# A nanobody against a bacterial 4a-hydroxytetrahydrobiopterin dehydratase

The target was a bacterial 4a-hydroxytetrahydrobiopterin dehydratase, an enzyme of pterin cofactor recycling, and the sequence used may represent one domain of it. The site combined the N-terminal segment and neighboring strands with a loop and the helix that follows it. All structures and changes in binding described here were computed, and none was measured.

Target sequence: MNWEEKDNKLVKDFKFKDFSEAFAFLTRVAILAEKHNHHPEIYNVYNKISLSLTTHDSGSKVTDKDINLAKAIDGLS

Starting nanobody: QVQLVESGGGLVQAEGSLRLSCLVSGDVFNILFIGWYRQAPGKQREFVARIFSKGTINYADSVRGRFTISKDNSKKTLYLQMGSLQPEDTAVYYCRLEGIEDYWGQGTQVTVSS

Folding the sequences together gives this model.
Amino acid sequence: MNWEEKDNKLVKDFKFKDFSEAFAFLTRVAILAEKHNHHPEIYNVYNKISLSLTTHDSGSKVTDKDINLAKAIDGLS
Amino acid sequence: QVQLVESGGGLVQAEGSLRLSCLVSGDVFNILFIGWYRQAPGKQREFVARIFSKGTINYADSVRGRFTISKDNSKKTLYLQMGSLQPEDTAVYYCRLEGIEDYWGQGTQVTVSS
């Protein structure tokens, strides 16, 4: 599943085997977000995760900060 | 194999205009955006304009109102119409296609003289 631009955000959905695998992934995302000093919106229900990225400083639109974090998150697979 | 080839650069006087083209060859899937970046001597490469696959267009503040990005899918070509050019627009302009992988062209030089 690839990232899409929607409503001035980069959005991607993820699905895992169970909650613990989904939460482990979120822990790795959190580490990347702190490294990039750029943080996603995170939605999680059981084994499903939705991430949304946008840059508020630029009037809440997609910038290279969002694209770079999205690529780093894809590298966790 | 995906390749991006820029063209249309050159020397132009201030307040002049140029149109850059980027020909995309090869099959590209799951494109997030295609766009233009530029790099002036001694500076980092910076964003200029992009078109997301769903049609949303972004411009850098420094070029908004002067540059227009567009594409022609039948010709697999991305364009950048540059107007009201200033010396600070002097740079190598790169075409970028972001999808599953990130593709860059080799660049085309734009030089704006006073």

Residues are numbered sequentially along each chain, without an antibody numbering scheme. In the starting model, the binder's CDR1 and CDR2 loops lay against target Glu4, Glu5, Leu10, Val62 and Ile67. Binder Tyr37 and Arg50 engaged target Asp64, while CDR3 met target Lys71. Each trial altered the best design so far, called the baseline, and was compared with it.

## CDR3 and the target's N terminus

The first trial, Ile100Asp in CDR3, was predicted to strengthen binding and became the baseline. The isoleucine had only grazed target Asn2, and the aspartate grazed target Met1. A charged group may suit a lightly buried position better than a hydrocarbon does, but these faint contacts did not explain the gain.

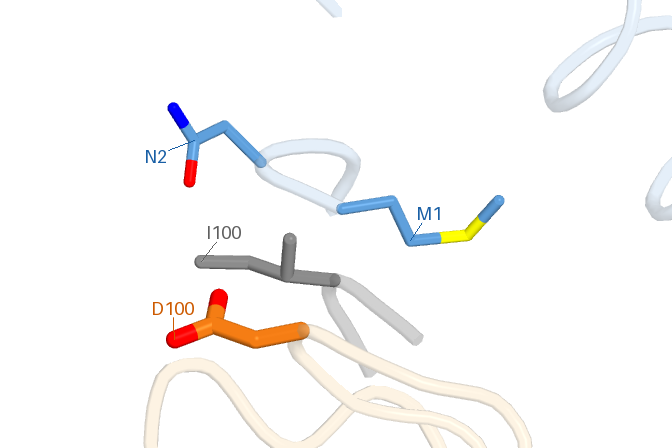
Ile100Asp near target Met1 and Asn2, with the old side chain in gray, the new one in orange and target residues in blue. Dashes in these pictures mark polar contacts in a single prediction; a bond that most other predictions lack is treated as absent in the text.

Asp102Glu, also in CDR3, was predicted to strengthen binding further and was carried forward. Both acids formed a salt bridge with target Lys71, and binder Arg96 now gained one with target Asp64. Glutamate is longer by one methylene group, which may have let it reach the lysine more comfortably.

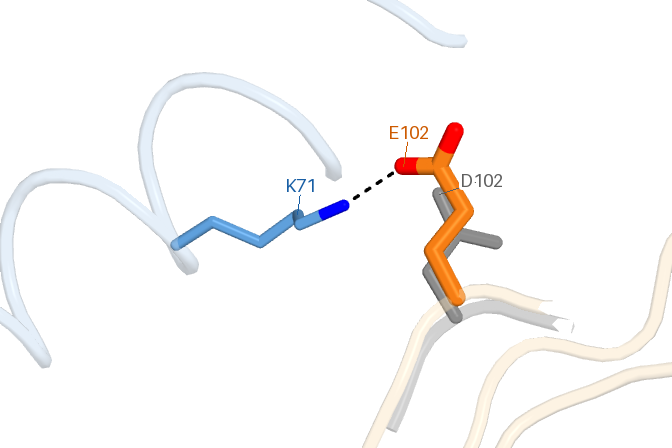
Asp102Glu beside target Lys71.

Gly99Glu was predicted to weaken binding and was discarded. This CDR3 glycine had made a backbone-to-backbone hydrogen bond with target Met1, whereas the glutamate merely brushed that residue. Glycine adopts backbone angles that other residues find costly, so adding a side chain may have disturbed the loop.

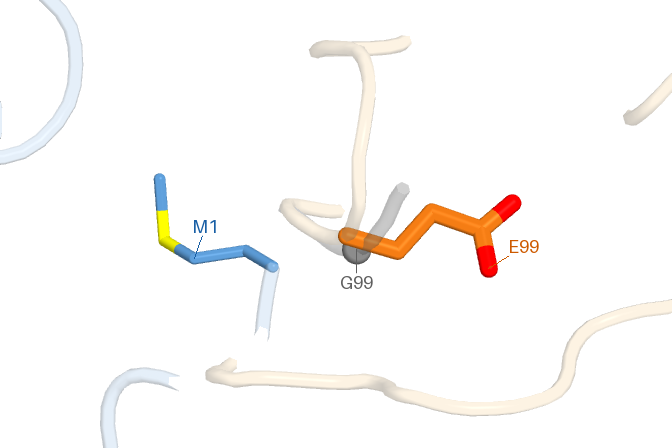
Gly99Glu beside target Met1.

The pair Asn30Val/Gly99Trp, in CDR1 and CDR3, was predicted to weaken binding greatly. Position 30 remained at the fringe, near target Asn2. The tryptophan packed against target Trp3, Ala70 and Lys71, and binder Asp61 gained a salt bridge with target Lys61. However, the glycine's hydrogen bond disappeared, and binder Leu32 lost its packing on target Met1 and Glu4. The bulky ring may have shifted the binder, although the two substitutions could not be judged separately.

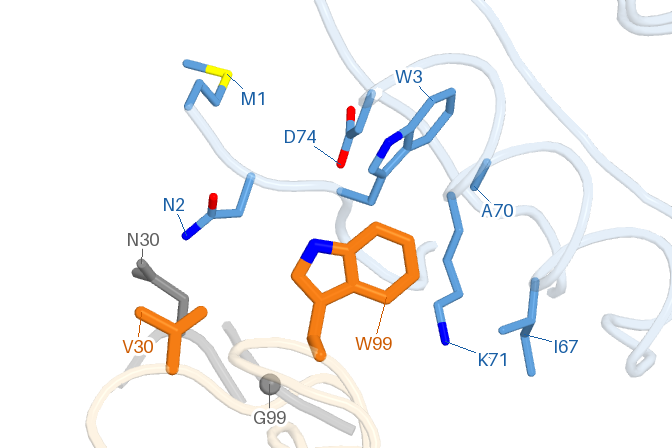
Asn30Val/Gly99Trp with target Met1, Asn2, Trp3, Ile67, Ala70, Lys71 and Asp74.

Asp100Leu left predicted binding essentially unchanged, so the aspartate stayed. A faint contact with target Met1 became a hydrogen bond between backbones, which needs no particular side-chain group. Because leucine did about as well as aspartate, the gain in the first trial probably did not depend on charge.

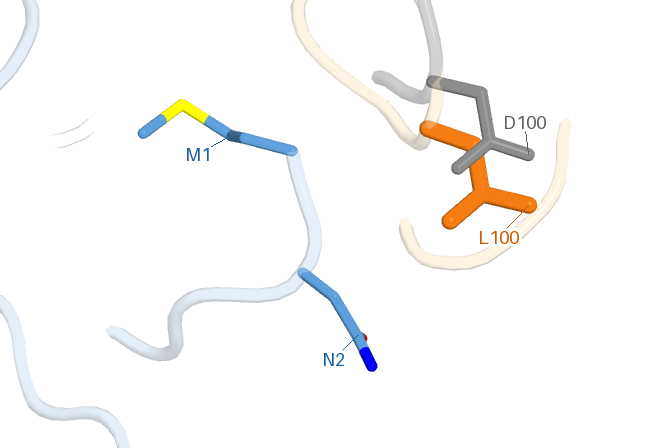
Asp100Leu near target Met1 and Asn2.

## CDR2 and the surface from Glu4 to Asp64

With Arg50Leu in CDR2, binding was predicted to weaken sharply. The arginine had formed a salt bridge with target Asp64 and a hydrogen bond to the backbone of target Val62. Leucine could offer neither and only skimmed target Ile67. Binder Phe47, Phe52 and Lys54 picked up contacts, while Thr56 lost its packing on target Glu5. The new contacts apparently could not replace the arginine's polar bonds.

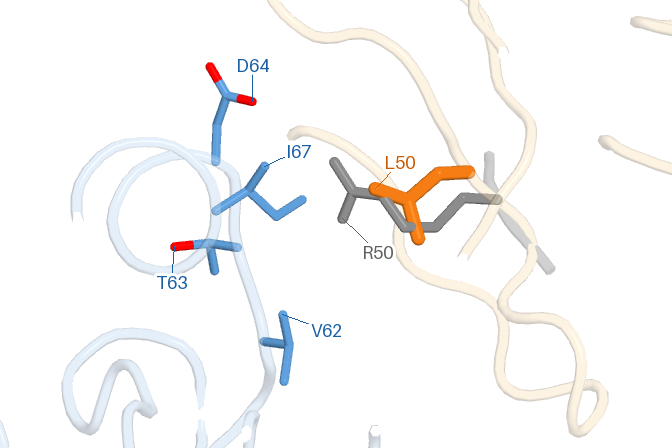
Arg50Leu with target Val62, Thr63, Asp64 and Ile67.

Phe52Val/Arg96Lys, in CDR2 and CDR3, was also predicted to weaken binding greatly, and the variant could not be placed reliably on the target. The phenylalanine had packed against target Glu5 and Val62, a span that valine may be too small to cover. The arginine had paired with target Asp64 while lying near the like charge of target Lys71. Either substitution could have been responsible.

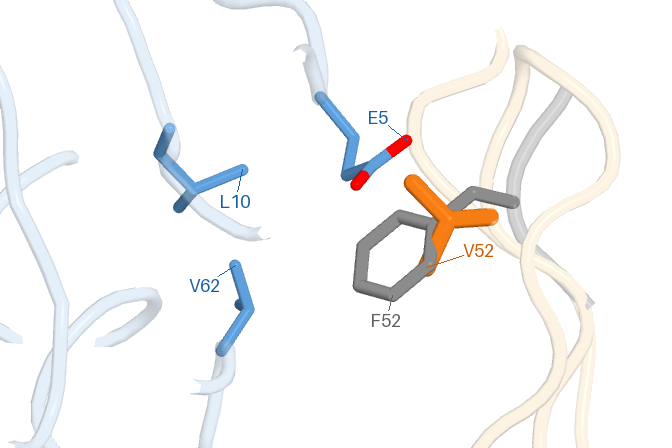
Phe52Val near target Glu5, Leu10 and Val62, with the variant overlaid on the baseline's pose.

For Asn30Trp/Lys54Tyr, in CDR1 and CDR2, the prediction was much weaker binding, again without a dependable model of the complex. The asparagine had made only glancing contact with target Met1 and Asn2, but the lysine had formed a salt bridge with target Glu4. Losing that charge was a plausible cause, as was crowding by the tryptophan.

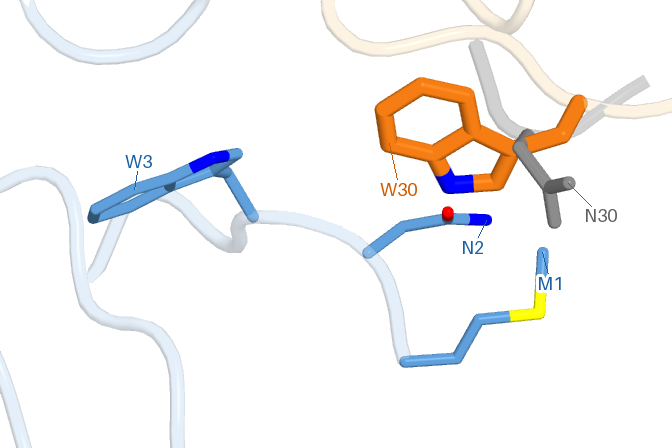
Asn30Trp near target Met1, Asn2 and Trp3.

## The rim of the interface

Asn30Tyr/Ile57Leu was predicted to strengthen binding, and both substitutions entered the baseline. Where the asparagine had hardly engaged the target, the tyrosine packed on Asn2 and hydrogen-bonded to the backbone of Trp3. Position 57, in CDR2, made no consistent contact before or after. The contacts pointed toward the tyrosine, which combines a flat ring with a hydroxyl group, but its effect was not isolated.

The gain came even though binder Leu32 and Gly99 lost their packing and hydrogen bond with target Met1, and binder Arg96 lost its bridge to target Asp64. Those interactions therefore appeared dispensable.

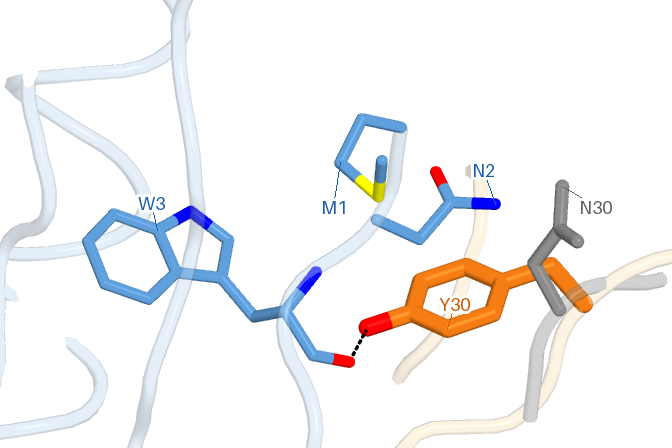
Asn30Tyr near target Met1, Asn2 and Trp3.

Glu102Tyr was predicted to weaken binding severely and gave no trustworthy placement. It exchanged an acid paired with target Lys71 for a neutral ring. Binder Arg96 also lay near that lysine, so the acid may have been needed both to attract the target and to offset repulsion.

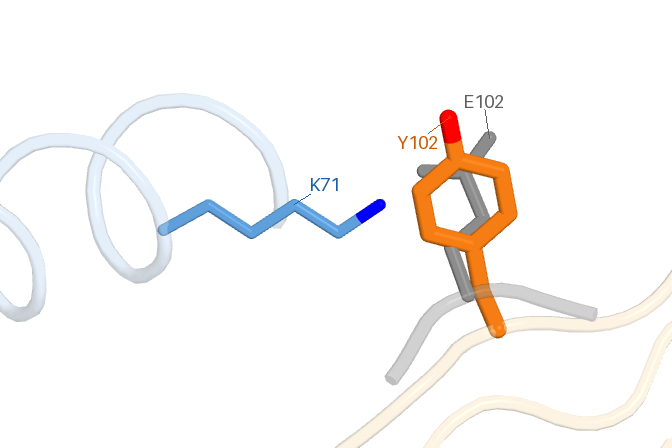
Glu102Tyr beside target Lys71.

Thr56Ser in CDR2 made little difference to predicted binding and was not adopted. Serine kept the hydrogen bond to target Glu5 but lost the packing against it, and binder Lys54 stopped packing on target Glu4. The shared hydroxyl group seemed to matter more than threonine's methyl.

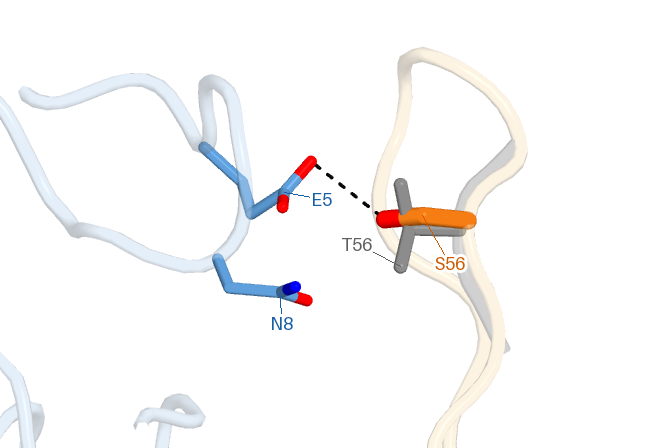
Thr56Ser with target Glu5 and Asn8.

Tyr30Asn/Glu102Asp restored two starting residues and was predicted to weaken binding. The aspartate still bridged to target Lys71, but position 30 lost its packing on target Asn2 and its hydrogen bond to target Trp3. Binder Leu32, Glu98 and Gly99 made contacts with target Met1, evidently without compensating. The result agreed with the earlier gains but did not show how much each position contributed.

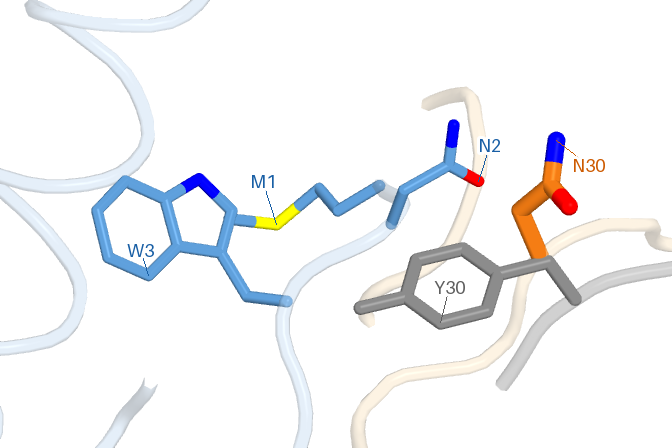
Tyr30Asn near target Met1, Asn2 and Trp3.

## The central patch and its CDR2 neighbors

Phe33Ile/Phe52Leu, in CDR1 and CDR2, was predicted to weaken binding greatly, leaving the binder's position uncertain. Phe33 had rested on target Ile67, and Phe52 on target Glu5 and Val62. Both replacements were hydrophobic, which suggested that ring size or shape mattered at one or both positions.

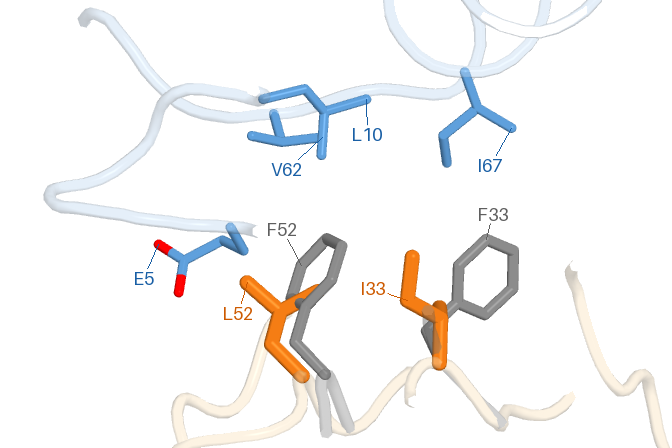
Phe33Ile/Phe52Leu with target Glu5, Leu10, Val62 and Ile67, the variant overlaid on the baseline's pose.

Leu32Val in CDR1 was predicted to weaken binding by a wide margin. Leucine had packed against target Glu4 and Leu10, whereas valine packed on target Met1, which binder Glu98 and Gly99 now also engaged. Valine is shorter and branches closer to the backbone, so it probably could not reach the surface that leucine had covered.

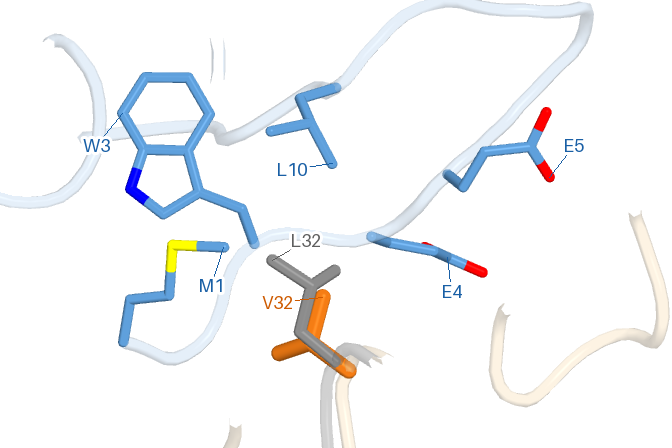
Leu32Val with target Met1, Trp3, Glu4, Glu5 and Leu10.

The CDR2 pair Phe52Pro/Tyr59Gln was predicted to weaken binding drastically, and no reliable arrangement emerged. Proline removed the ring that had lain on target Glu5 and Val62, and it also restricts the backbone. The tyrosine had only brushed target Lys61. Every variant lacking Phe52 had fared badly, although each carried a second substitution.

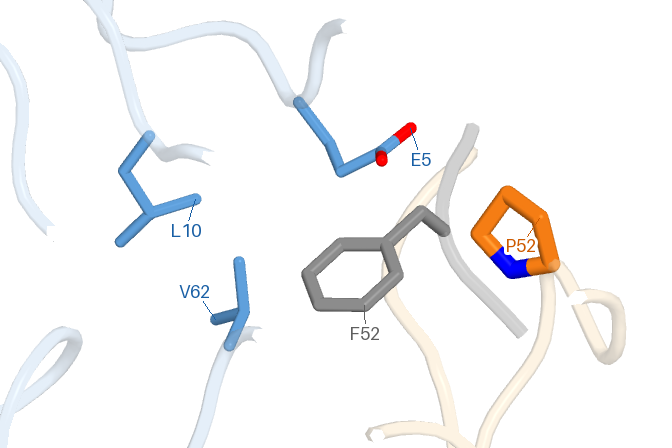
Phe52Pro near target Glu5, Leu10 and Val62, with the variant overlaid on the baseline's pose.

Tyr59Phe left predicted binding about the same, and the baseline was retained. Either ring made only slight contact with target Lys61, although binder Lys54 lost its packing on target Glu4. The hydroxyl group thus appeared unnecessary, but the ring's own importance remained unsettled.

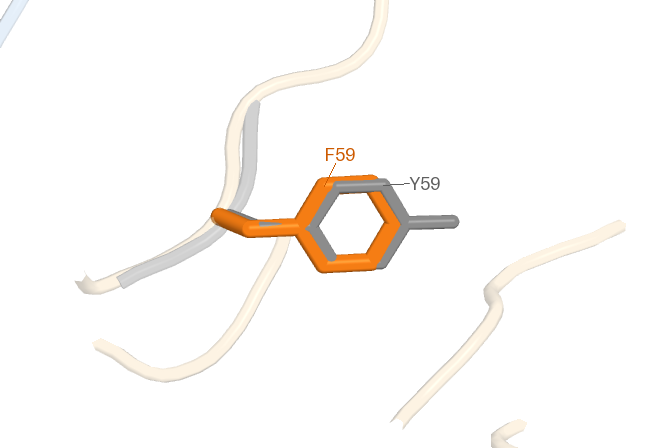
Tyr59Phe, with no target residue close enough to be drawn.

Arg50Lys was predicted to weaken binding greatly and yielded no dependable complex. Lysine preserved the positive charge that had paired with target Asp64, but it is shorter than arginine and lacks the flat guanidinium group with its several hydrogen-bond donors. Together with the leucine result, this suggested that the position required arginine's geometry as well as its charge.

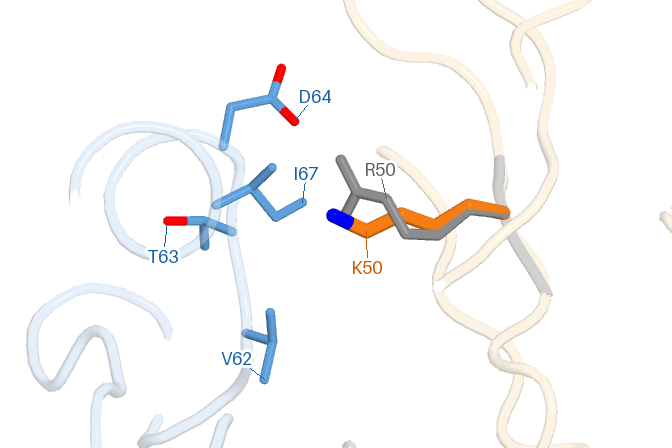
Arg50Lys with target Val62, Thr63, Asp64 and Ile67, the variant overlaid on the baseline's pose.

## The resulting interface

The best design was the baseline reached in the ninth trial, carrying Asn30Tyr/Ile57Leu/Ile100Asp/Asp102Glu. It was predicted to bind much more strongly than the starting nanobody, and its interface was modelled with confidence.

Final nanobody: QVQLVESGGGLVQAEGSLRLSCLVSGDVFYILFIGWYRQAPGKQREFVARIFSKGTLNYADSVRGRFTISKDNSKKTLYLQMGSLQPEDTAVYYCRLEGDEEYWGQGTQVTVSS

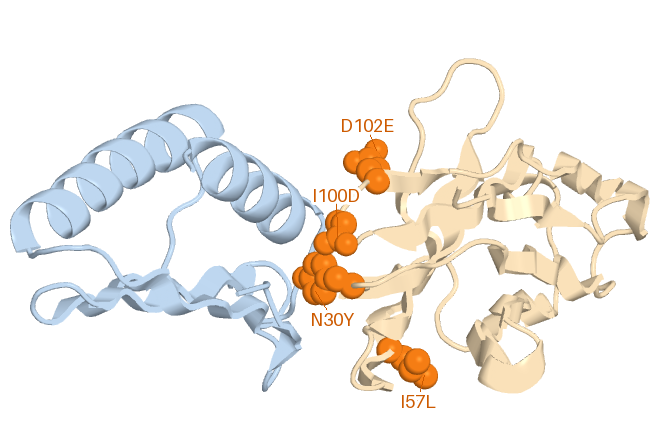
The whole final complex, with the target in pale blue, the binder in pale orange and the side chains that differ from the start as orange spheres.

The predictions favored a binder that met two of the target's charges closely: arginine at position 50 for target Asp64, and an acid at 102, preferably glutamate, for target Lys71. Binder Tyr37, Glu98 and Lys54 added polar contacts with target Asp64, Lys71 and Glu4, respectively, but none was tested alone.

For packing, the predictions favored leucine at 32 against target Glu4 and Leu10. Less directly, they supported phenylalanines at 33 and 52 over target Ile67, Glu5 and Val62, and tyrosine at 30 beside target Asn2 and Trp3. Position 56 accepted either small hydroxyl side chain, 59 accepted tyrosine or phenylalanine, and 100 accepted aspartate or leucine.

The changes to avoid, according to the predictions, were shrinking the central hydrophobic side chains, replacing Arg50 even with lysine, removing the acid at 102, adding a side chain at Gly99, and trading established contacts for new ones with target Met1.